Client: What is the target, and where does the binder sit?

Consultant: The target is TEN1 from Thoracicalcarea, a subunit of the telomere-associated CST complex. The site spans a helix, the adjoining strands and nearby loops. All structures and outcomes here are computed predictions, and none comes from an assay.

Client: The target sequence is MNDSAAHVRTSLEELSCVVTTAGWPSLRLRALGWLRGYQVATNSGYLESVGEPLGPHTVPVDLRLVDSPPANKLVEVFGELQIVDGRPCILAKFFSEADGVDATLYHRATQKLADRYPQIQR

The starting design, a 78-residue minibinder, is SEEEEEEEKLVEALLVVDETIDEVYEIAENSDNKEEKFKEVLESAEEKLKKIGLPDFFEMFMKTVKSAIKYVLKQLNQ

Predicted complex (target, then binder):
Amino acid sequence: MNDSAAHVRTSLEELSCVVTTAGWPSLRLRALGWLRGYQVATNSGYLESVGEPLGPHTVPVDLRLVDSPPANKLVEVFGELQIVDGRPCILAKFFSEADGVDATLYHRATQKLADRYPQIQR
Amino acid sequence: SEEEEEEEKLVEALLVVDETIDEVYEIAENSDNKEEKFKEVLESAEEKLKKIGLPDFFEMFMKTVKSAIKYVLKQLNQ
Repeated sequence: MNDSAAHVRTSLEELSCVVTTAGWPSLRLRALGWLRGYQVATNSGYLESVGEPLGPHTVPVDLRLVDSPPANKLVEVFGELQIVDGRPCILAKFFSEADGVDATLYHRATQKLADRYPQIQR
Repeated sequence: SEEEEEEEKLVEALLVVDETIDEVYEIAENSDNKEEKFKEVLESAEEKLKKIGLPDFFEMFMKTVKSAIKYVLKQLNQ
């Protein structure tokens, strides 16, 4: 899963503690959370964890690459991990929007998929 | 149960999306006739997702695949 095509599923708990990209198997990641705090002037926001046992956790999101970000919606972000001023940030590329879907079912399915096919490497 | 069956269908659909995104990136990096191949990938994903039968998630997943294609095409036109 360290090739250029894969977006590694990761938890916001894990991401919130990252201070360097050294040792990460891939900078391409996907993470589930609520997209909140959208600020048009800075093209920024943050992703807030859902369903993680030690939550909530938040990770800043850079939205400069995204047209019309899905603000205040449950999403799976597909992006790249960056370290900005010693803190993690997701450079968002595109989203899987979950507005109007059964978020509980979506979360259980993504967890079951992650359990069956552990794709995250450190 | 009905909930467990729906959950399993969603796991299958997530795999289709994952595989489709992987194929989108592979086409972007390695293929001639990218636009035609992206159309074929999108049509294949649509067929697979319709067969699984999750109407509540169908629009979401098709938007995800289209967004991935849009993203890689934007990167190729830099």

What happens if we mutate binder Met60 to Ser, in helix 3?

Consultant: Predicted binding is essentially unchanged, so the starting design remains the running best. Methionine lies against target Ser96, Glu97 and Ala98, while serine hydrogen-bonds to the Glu97 backbone. That bond and a new salt bridge from binder Lys63 to target Glu97 may offset the lost packing.

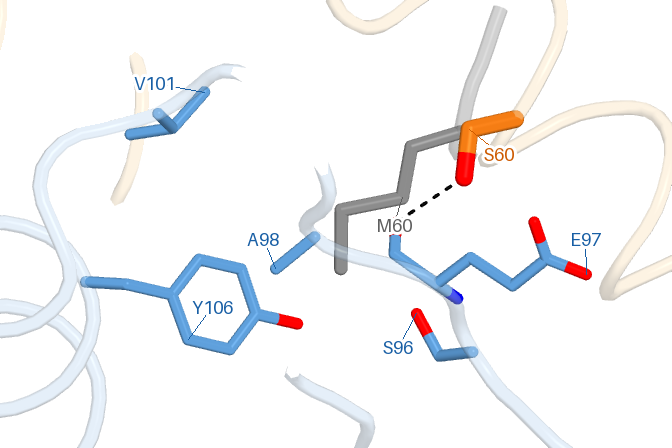
Binder Met60 to Ser near target Ser96, Glu97 and Ala98, with the old side chain gray, the new one orange and target residues blue. Only one of the repeated predictions is pictured each time, with dashes for its possible hydrogen bonds; the text goes by what most predictions agree on, which may be fewer bonds.

Client: What about Tyr25 to Phe, in the binder's helix 1?

Consultant: The modelled interface improves, and this variant becomes the running best. Tyrosine touches target Ala5, His7 and Arg28 and hydrogen-bonds to Lys93. Phenylalanine keeps His7 and meets Phe94, while binder Glu29 gains a salt bridge to target Arg28. The hydroxyl seems dispensable, and a nonpolar ring may settle better among these aromatic neighbors.

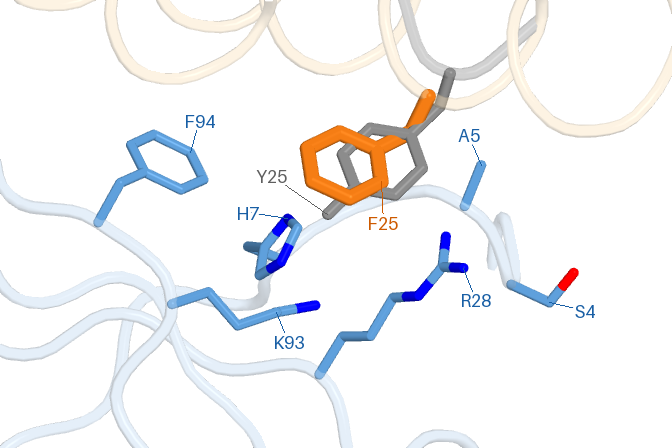
Binder Tyr25 to Phe near target His7, Arg28, Lys93 and Phe94.

Client: And binder Leu10 to Tyr, on the same helix?

Consultant: The calculation has no real preference, so leucine stays. Both side chains rest on Leu105 and Ala109 of the target helix. The larger ring finds no new partner, and neighboring contacts are both gained and lost.

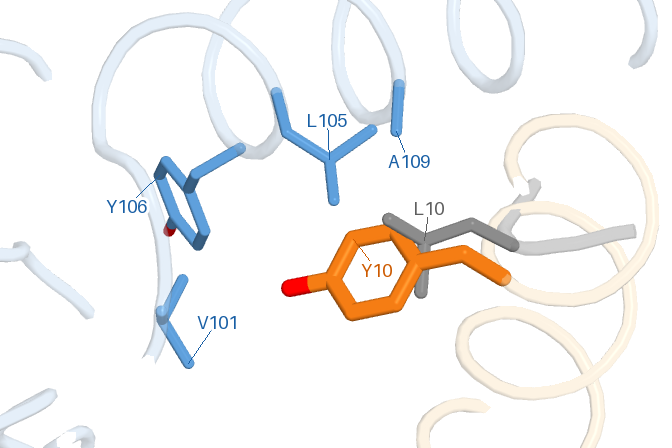
Binder Leu10 to Tyr near target Leu105 and Ala109.

Client: How does Thr64 to Ile fare in the binder's helix 3?

Consultant: It is predicted to impair binding and is dropped. Threonine touches and hydrogen-bonds to target Ser96. Isoleucine keeps the touch and adds target Phe78, but has no hydroxyl for the bond. Losing that polar partner for Ser96 plausibly costs more than the added packing returns.

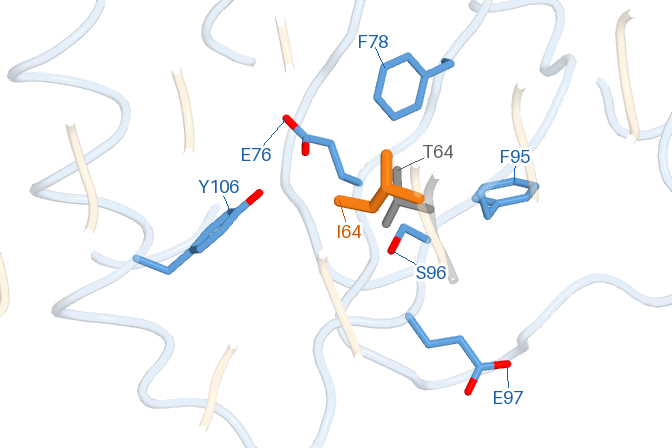
Binder Thr64 to Ile near target Phe78 and Ser96.

Client: Further along that helix, what does binder Lys74 to Val do?

Consultant: Predicted binding stays about level, and lysine is retained. Its salt bridge to target Asp67 disappears, and valine makes no lasting contact. The ion pair apparently contributes little, as is common where water competes for the charges.

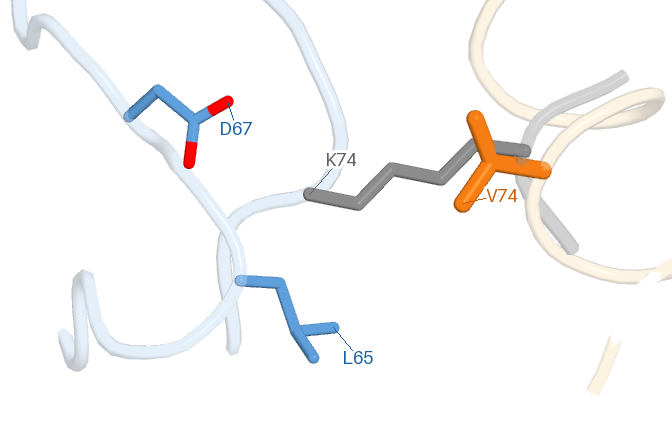
Binder Lys74 to Val near target Leu65 and Asp67.

Client: Suppose binder Tyr71, also in helix 3, goes to Trp?

Consultant: The modelled interface is about as good as before, so the running best stands. Either ring lies against target Lys93 and Phe94. Contacts shift elsewhere in both directions, with no net benefit.

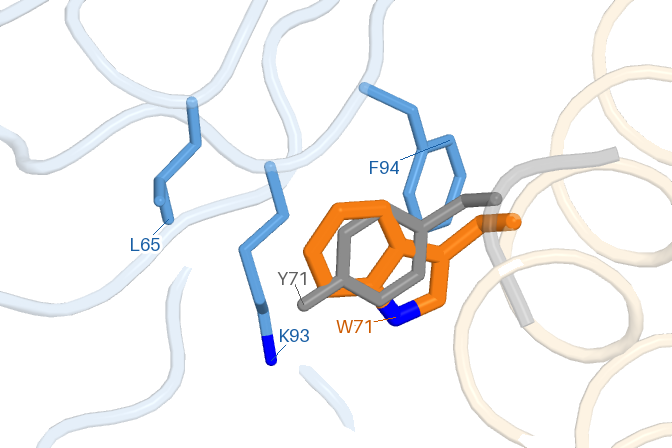
Binder Tyr71 to Trp near target Lys93 and Phe94.

Client: Back in helix 1, what about binder Glu7 to Met?

Consultant: This mutation is neither favored nor disfavored, and it is not kept. Glutamate touches target Leu105 and forms salt bridges with Arg108 and Lys112. Methionine lies along all of these and Ala109, so nonpolar contact seems to substitute for charge pairing.

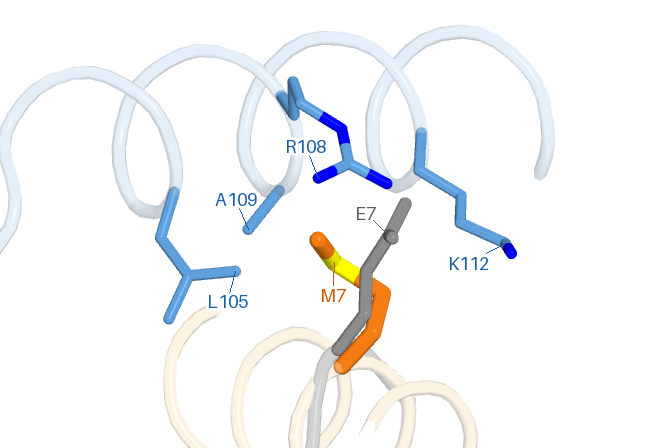
Binder Glu7 to Met near target Leu105, Arg108, Ala109 and Lys112.

Client: What does binder Met60 to Phe give?

Consultant: Predicted binding is stronger, and the running best now carries Phe25 and Phe60. In the preceding running best, methionine touches target Glu97, Ala98, Val101 and Tyr106. Phenylalanine gives up Glu97, keeps the rest and adds Glu76 and Ser96. The backbone at binder positions 60 and 64 also gains hydrogen bonds to target Ser96.

Since serine made little difference earlier, methionine may be making poor use of this hollow. A broad, rigid ring could fill it better and seat the helix against the target strand.

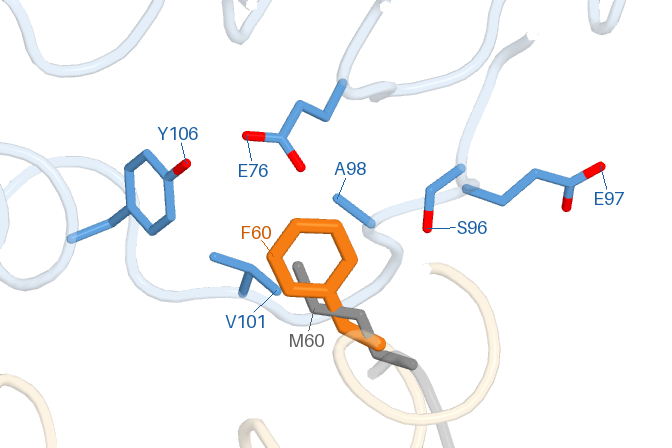
Binder Met60 to Phe near target Glu76, Ser96, Ala98, Val101 and Tyr106.

Client: With Phe60 in place, how does binder Tyr71 to Trp do?

Consultant: Again predicted binding hardly moves, and tyrosine stays. The partners are still target Lys93 and Phe94, which suggests that tyrosine already covers the useful surface.

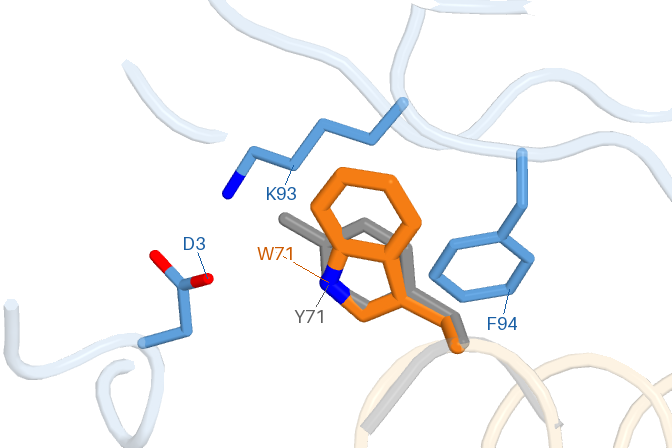
Binder Tyr71 to Trp, in the Phe60 design, near target Lys93 and Phe94.

Client: And binder Glu3 to Val, at the start of helix 1?

Consultant: The calculation treats the two as equivalent, leaving the running best as it is. Glutamate forms a salt bridge with target Arg108, which valine only grazes. Binder Glu7 also pairs with that arginine, perhaps making Glu3 redundant.

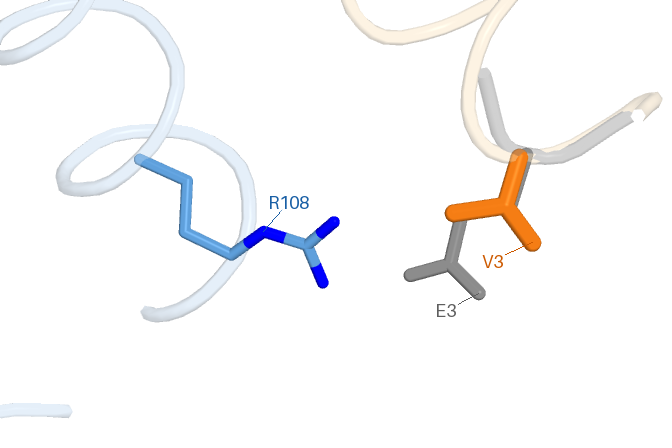
Binder Glu3 to Val near target Arg108.

Client: One turn along, what about binder Glu6 to Ser?

Consultant: There is no appreciable change in predicted binding, so glutamate remains. It leans on target Leu105, whereas the shorter serine scarcely reaches it. This contact appears to matter little.

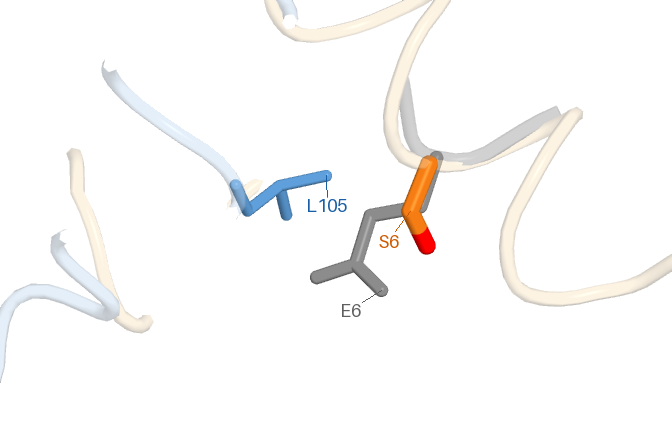
Binder Glu6 to Ser near target Leu105.

Client: What happens with binder Asp18 to Ile, midway along helix 1?

Consultant: The modelled interface deteriorates sharply, and the variant is discarded. Aspartate forms salt bridges with target Arg9 and Arg30, while isoleucine merely rests against Arg30. The likely cost is leaving both positive charges beside a nonpolar group with no acid to balance them. Binder Thr64 also loses its backbone hydrogen bond to target Ser96, so the disturbance reaches helix 3.

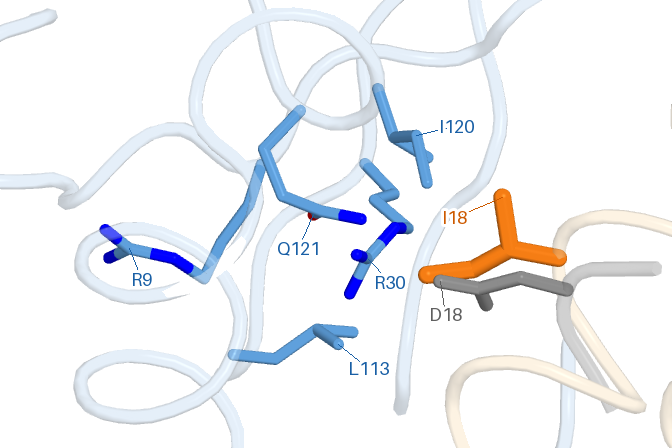
Binder Asp18 to Ile near target Arg9 and Arg30.

Client: And binder Leu15 to Ala, a turn earlier?

Consultant: Predicted binding is much the same, and leucine is kept. It packs against target Leu113, which alanine hardly reaches. Even a hydrophobic contact, it seems, can be expendable.

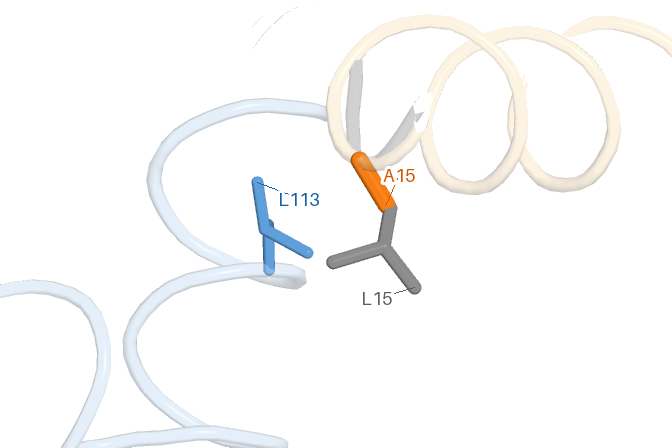
Binder Leu15 to Ala near target Leu113.

Client: How about binder Glu26 to Ile, later in helix 1?

Consultant: The modelled interface neither improves nor deteriorates, so the mutation is left out. Neither residue holds a steady contact with the target, which fits that result.

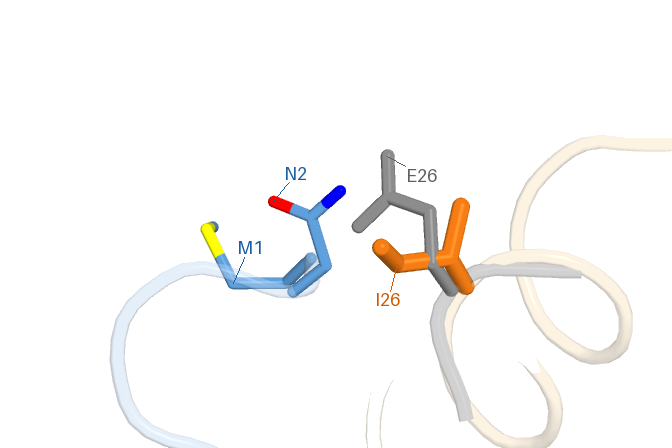
Binder Glu26 to Ile with target Met1 and Asn2.

Client: In helix 3, what does binder Phe57 to Leu do?

Consultant: It is disfavored by the calculation, and phenylalanine stays. The ring spans target Val101, Leu105 and Tyr106, but leucine reaches only Val101. Binder Phe60 loses its contact with target Tyr106 too. The smaller side chain probably leaves this hydrophobic cluster underfilled.

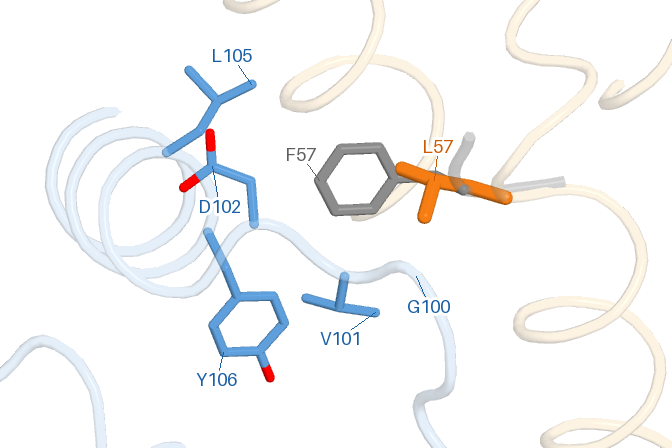
Binder Phe57 to Leu near target Val101, Leu105 and Tyr106.

Client: And binder Leu14 to Phe, in helix 1?

Consultant: Predicted binding is improved, making this the running best. Leucine contacts target Arg9, Tyr106, Ala109 and Thr110, and phenylalanine keeps them all while extending to Leu113. Some neighboring contacts rearrange, with binder Val11 letting go of target Leu113. The ring probably fills the space along the target helix more completely.

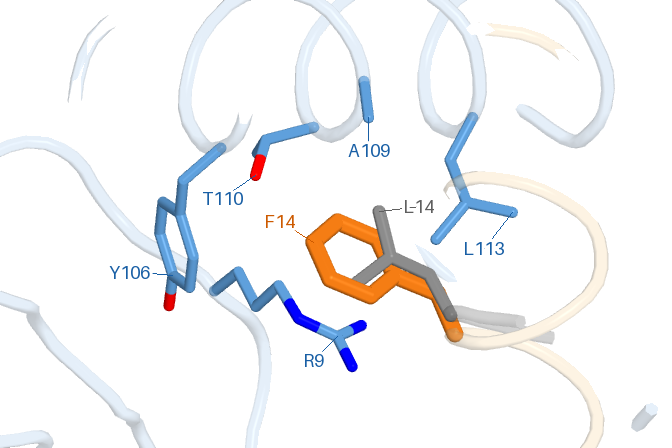
Binder Leu14 to Phe near target Arg9, Tyr106, Ala109, Thr110 and Leu113.

Client: Which design comes out best overall?

Consultant: The one combining Tyr25 to Phe, Met60 to Phe and Leu14 to Phe. Its predicted binding is much stronger than the starting design's, and its interface is modelled with confidence.

Its sequence is SEEEEEEEKLVEAFLVVDETIDEVFEIAENSDNKEEKFKEVLESAEEKLKKIGLPDFFEFFMKTVKSAIKYVLKQLNQ

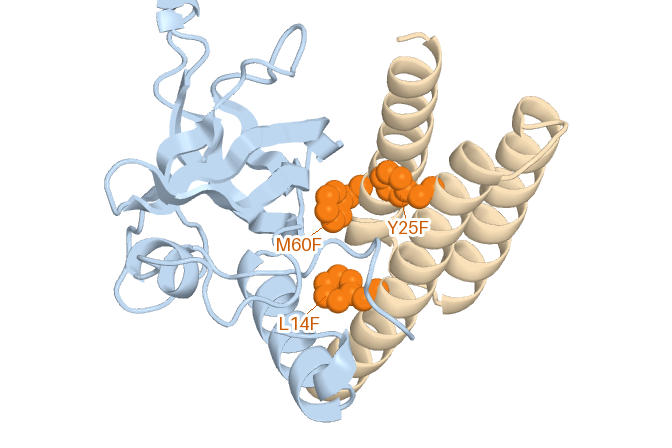
The final complex, with the target pale blue, the binder pale orange and side chains that differ from the start as orange spheres.

Client: So what does this target want from a binder?

Consultant: The predictions favor phenylalanine at binder positions 14, 57 and 60, covering the largely nonpolar surface around target Val101, Leu105, Tyr106 and Leu113. They also prefer phenylalanine to tyrosine at binder position 25, beside target His7. Alongside these rings they favor an acid at binder position 18, facing target Arg9 and Arg30, and a small hydroxyl-bearing residue at 64, facing target Ser96.

Binder positions 3, 6, 7, 15, 26 and 74 each tolerate the substitution tried, and bigger rings at 10 and 71 bring no computed gain. The changes to avoid are a smaller side chain at 57, a nonpolar one at 64 and, above all, a hydrophobic replacement for Asp18.